Fitting a nanobody to a helical face of a bacterial DUF4160 protein

The chemical problem on this bacterial DUF4160 domain-containing protein is a mixed surface. Its helices present phenylalanines and leucines right beside glutamate, glutamine and arginine, with a strand and loops alongside. A binder has to cover the greasy parts without leaving the polar groups short of partners.

Target sequence: MPKVSEFLGISVYVYYEDHPPPHFHVVYSGDEAVILIDHLRVTRGRLPPRVFGLVLEWAFQHRLELGEVWRQAQAFEPLTRIPPLE

Starting nanobody (VHH): EVQLVESGGGLVQAGGSLRLSCAASGFTVRTALMGWYRQAPGKQRVVVASISRSGGTGYSNSVKGRFTISRDNAKNTVYLQMNSLKPEDTAVYYCAKLDYPSSEDVNITKYYWGQGTQVTVSS

Numbering is sequential along each chain and follows no antibody scheme, and residues belong to the nanobody unless I call them the target's. All structures and binding changes here are computed rather than measured. Each mutant is built on the best sequence so far, the working design, and compared with it.

Y100F+S103W changes CDR3, where Y100 rests on target G53 and hydrogen bonds to target E57, while S103 grazes target P49. Predicted affinity is about unchanged, so the start remains the working design. F100 keeps the packing without the hydrogen bond, and W103 still only grazes, which suggests the tyrosine hydroxyl is dispensable.

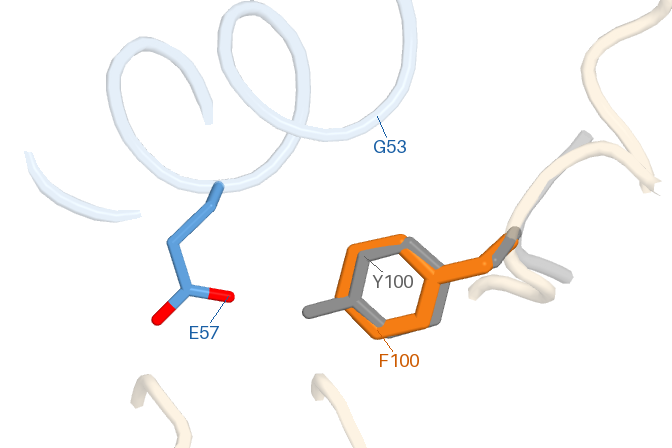
Y100F beside target G53 and E57, with the old side chain gray, the new one orange and target residues blue. Throughout, dashed lines are the polar contacts of just the one model drawn; the description keeps to bonds found in a majority of the models.

S52H replaces a CDR2 serine that lightly touches target E57 and Q61. It greatly weakens predicted binding, and no reliable pose emerges. A rigid, polar ring may fit poorly between those side chains.

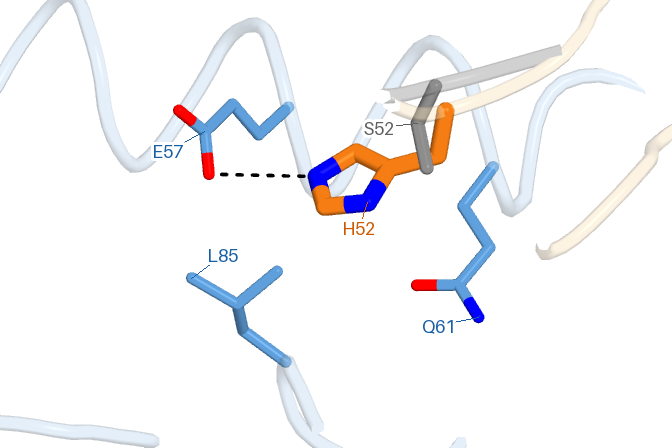
S52H with target E57, Q61 and L85.

S50R+N107R changes two residues that hydrogen bond to target backbone. S50 in CDR2 bonds to and lies against target F60, while N107 in CDR3 bonds to target L47 and nestles among target V42, R46 and F52. In simulations, this mutant binds far less favorably and cannot be placed with confidence. Arginine is probably too long for such close bonds, though either replacement could be responsible.

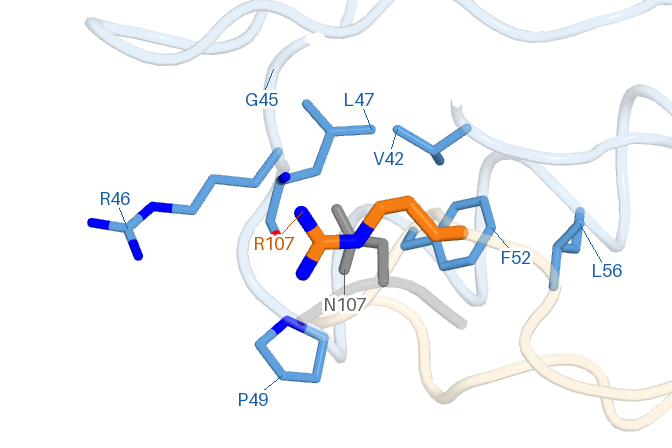
N107R laid onto the working design's pose, near target V42, R46, L47 and F52.

In L33Y+I108V, the CDR1 leucine being replaced sits against target E57 and F60, and the CDR3 isoleucine skims target F52. The mutant behaves as a severely compromised binder in the prediction, with no dependable pose. I suspect the bulkier tyrosine, but the pair does not isolate it.

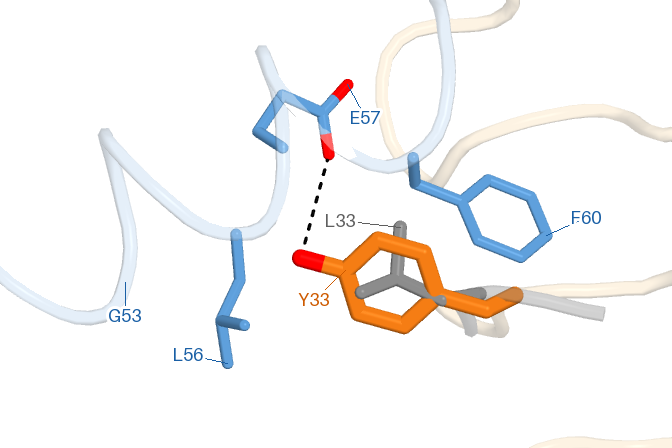
L33Y with target G53, L56, E57 and F60.

D105E+Y111H alters D105, which has no lasting target contact, and Y111, which leans on target H39 and hydrogen bonds to its backbone. The nanobody is predicted to bind less avidly, and its placement is uncertain. Histidine may be too short to reach that backbone.

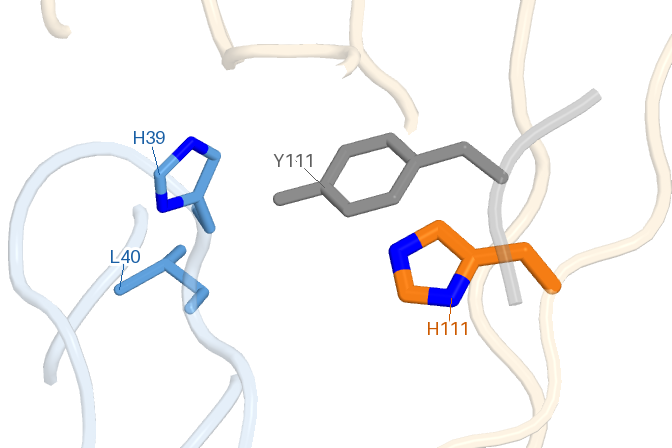
Y111H with target H39 and L40.

S50R+I108L changes the serine bonded to target F60 and the isoleucine skimming target F52. Predicted affinity is sharply reduced, with no trustworthy pose. Both mutants containing S50R fare badly, which points toward the arginine without proving it.

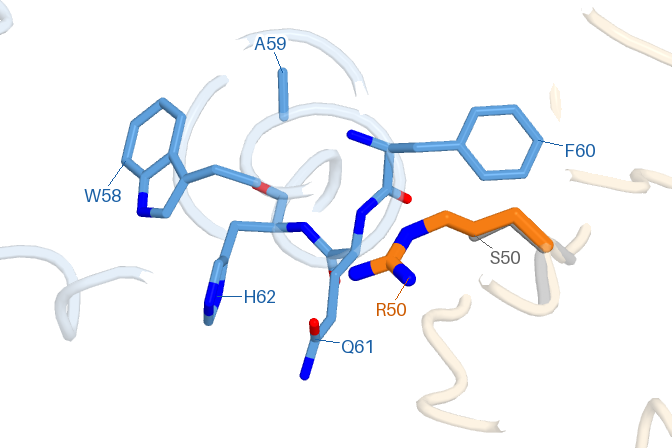
S50R laid onto the working design's pose, near target A59, F60 and Q61.

S103M replaces the serine at the edge of target P49. It has essentially no effect on predicted binding and is not kept. Methionine does settle against the proline, but that contact apparently adds little.

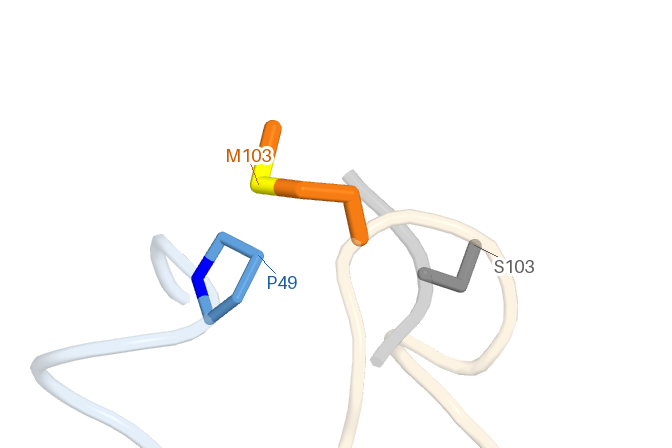
S103M beside target P49.

S102A removes a hydroxyl from a CDR3 residue with no consistent target contact. The simulated complex is more favorable, and this becomes the working design. A102 merely brushes target P49, but other contacts rearrange: the R53 backbone bonds to target E57, Y100 reaches target L56, T109 trades packing against target L40 for target F52, and P101 leaves that phenylalanine. The benefit may therefore come from how the loop sits.

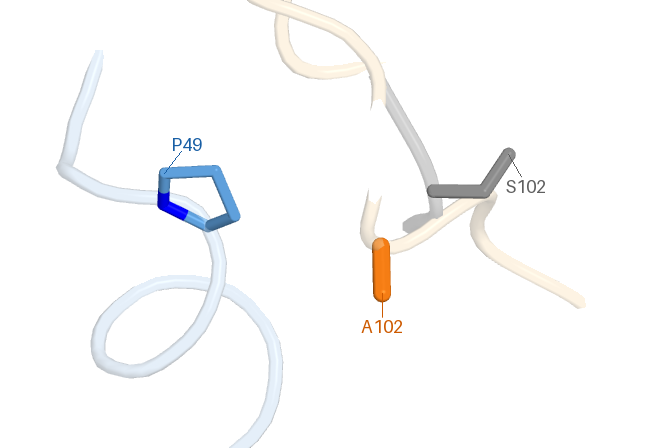
S102A beside target P49.

G58T+Y100L changes a CDR2 glycine that grazes target Q61 and the tyrosine now lying across target F52, G53 and L56. The mutant is modelled as an improved binder, and both replacements carry forward. Neither new side chain makes more than light contact. However, P101 now rests on target F52 and G53, and T109 returns to target L40, although the hydrogen bonds from S50 to target F60 and from the R53 backbone to target E57 disappear. Perhaps leucine leaves the neighboring proline room to settle.

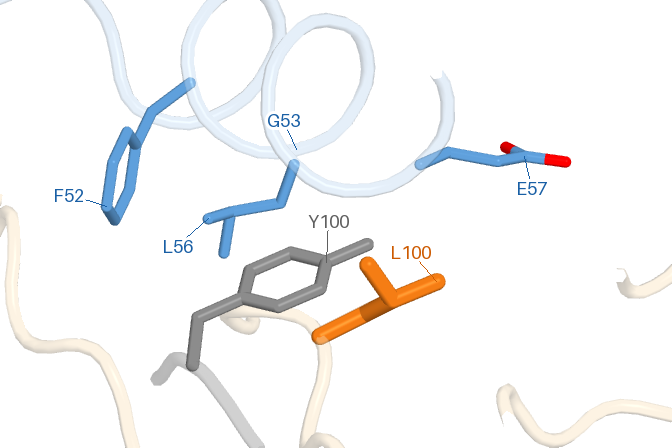
Y100L with target F52, G53, L56 and E57.

L98P+A102G replaces a CDR3 leucine pressed against target F60 and the alanine near target P49. The nanobody is expected to bind far less avidly. P98 still meets target F60, G102 brushes target P49 and R50, and a few contacts appear elsewhere while S50 leaves target F60. The contacts hardly explain so large a drop, but proline restricts a backbone and glycine loosens it, so loop shape may suffer.

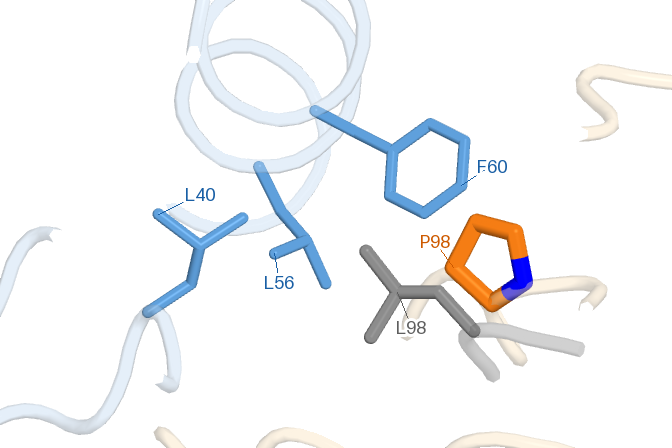
L98P with target L40, L56 and F60.

L98I+S103D changes the same leucine on target F60, along with the serine by target P49. Computed affinity falls steeply, and the pose is unresolved. Branching nearer the backbone at 98 or a new charge at 103 could each be the cause.

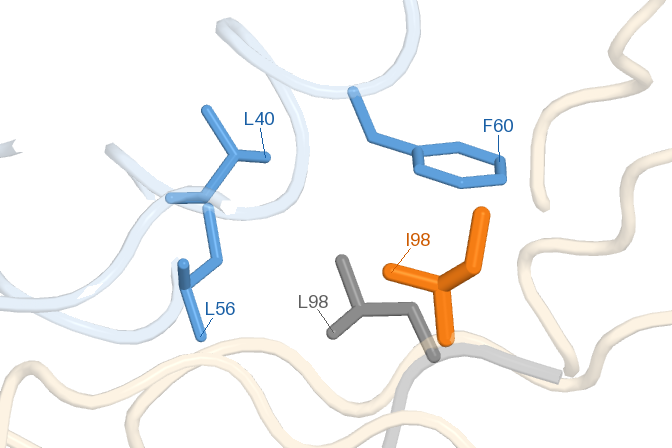
L98I laid onto the working design's pose, near target L40, L56 and F60.

L33Y+G35D alters CDR1, where L33 contacts target E57 and F60, and G35 only just reaches the latter. The pair weakens predicted binding. Y33 adds a hydrogen bond to target E57, and D35 meets target F60 and forms a salt bridge with target R63. Yet the pose shifts, and R53 loses its salt bridge to target E57 while P101 and N107 lose some packing. The new bonds seem not to repay that displacement.

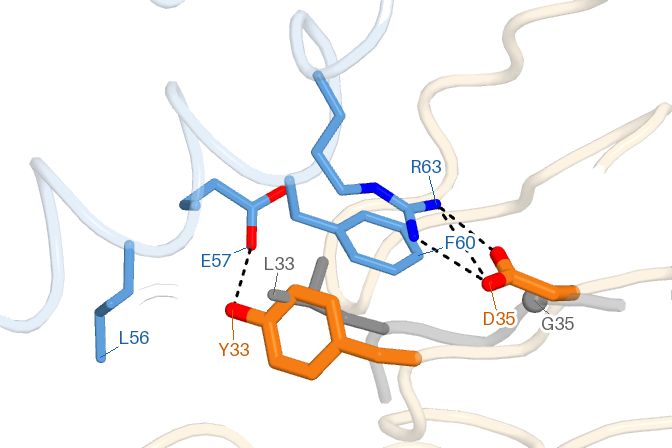
L33Y+G35D with target L56, E57, F60 and R63.

L33I+T109V changes the leucine on target E57 and F60, plus a threonine that lies against target L40 and bonds to its backbone. In simulations, the mutant binds much less favorably, without a settled pose. Valine has threonine's shape but no hydroxyl, so a lost hydrogen bond is plausible, as is a poor fit at 33.

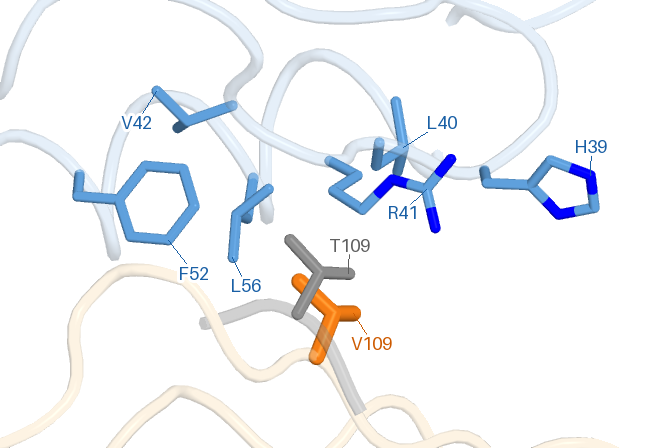
T109V with target H39, L40, V42 and F52.

P101W+I108V replaces the proline on target F52, G53 and L56 and the isoleucine skimming target F52. The mutant is predicted to be roughly equivalent to the working design and is not kept. Both new residues only graze that phenylalanine. Contacts gained by S52, L98 and L100 may offset the reduced packing at 101 and 33.

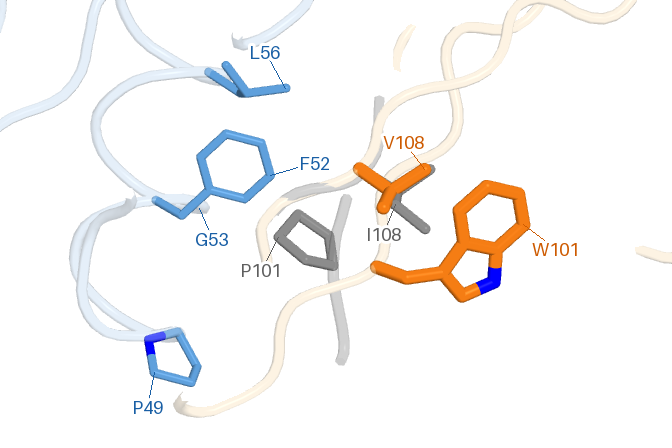
P101W+I108V with target P49, F52, G53 and L56.

L100Y restores tyrosine where leucine lightly touches target G53, L56 and E57. The nanobody is expected to bind less avidly. Tyrosine itself packs more, covering target F52, G53 and L56, but P101 loses the first two and R53 loses its salt bridge to target E57. This single replacement supports leucine here, possibly because the ring displaces more useful contacts.

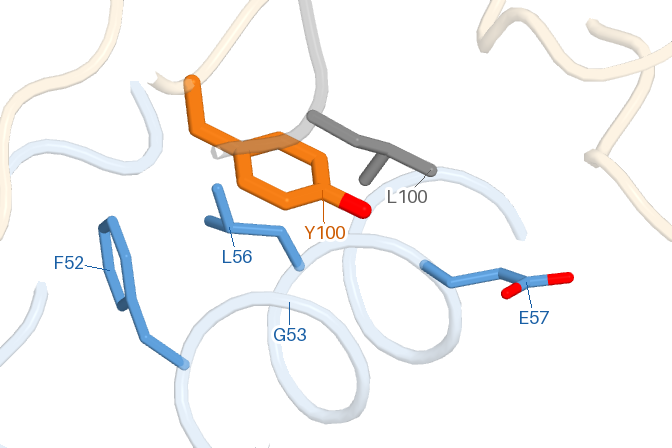
L100Y with target F52, G53, L56 and E57.

S52I+T58G changes two CDR2 residues that each just reach target Q61. Predicted affinity improves, and the pair joins the working design, returning 58 to glycine. I52 lies against target E57 and Q61, while G58 stays marginal. The S50 bond to target F60 and the R53 backbone bond to target E57 return, and the T57 backbone bonds to target Q61. Isoleucine may cover the carbon stems of the polar side chains, and glycine may let the loop relax; their shares cannot be separated.

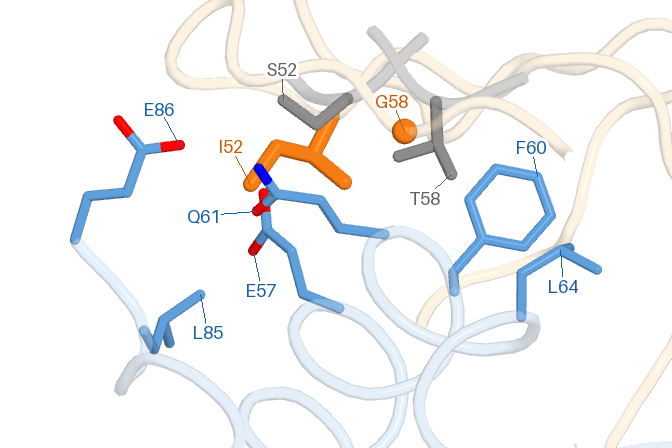
S52I+T58G with target E57, F60, Q61 and L64.

I52K puts a charge in place of the isoleucine lying on target E57 and Q61. It greatly weakens predicted binding. Lysine contacts and hydrogen bonds to target Q61 but makes no salt bridge to target E57, and R53 loses its backbone bond and packing with that glutamate. Despite the nearby acid, this spot appears to prefer a nonpolar, aliphatic side chain.

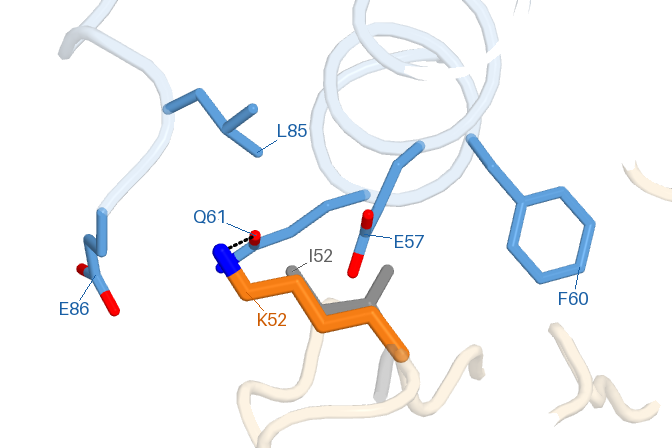
I52K with target E57, F60, Q61 and E86.

The best design overall is the start with S52I+Y100L+S102A. It is predicted to bind far better than the start, with moderate confidence in the modelled interface.

Final sequence: EVQLVESGGGLVQAGGSLRLSCAASGFTVRTALMGWYRQAPGKQRVVVASIIRSGGTGYSNSVKGRFTISRDNAKNTVYLQMNSLKPEDTAVYYCAKLDLPASEDVNITKYYWGQGTQVTVSS

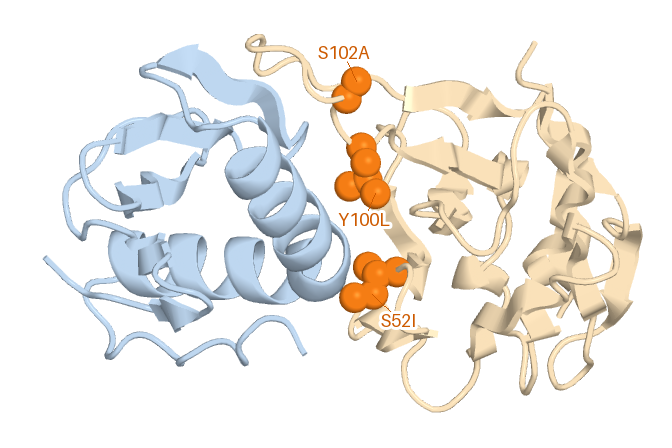
The whole final complex, with the target pale blue, the nanobody pale orange and side chains that differ from the start as orange spheres.

For this target, the predictions favor leucines at 33 and 98 around target F60, with R53 paired to target E57. They also favor keeping S50, N107, T109 and Y111, whose neutral polar side chains suit hydrogen bonding to the target backbone at F60, L47, L40 and H39, respectively. That advice rests on modelled contacts and paired replacements, so individual contributions are uncertain. Around this core, the preferred choices are aliphatic: isoleucine at 52 alongside glycine at 58, leucine at 100 and alanine at 102. Extra nonpolar bulk at 101 or 103 brings no evident gain. The predictions disfavor histidine or lysine at 52 and tyrosine in place of leucine at 100, as well as mutants that put arginine at 50 or disturb the leucines at 33 and 98.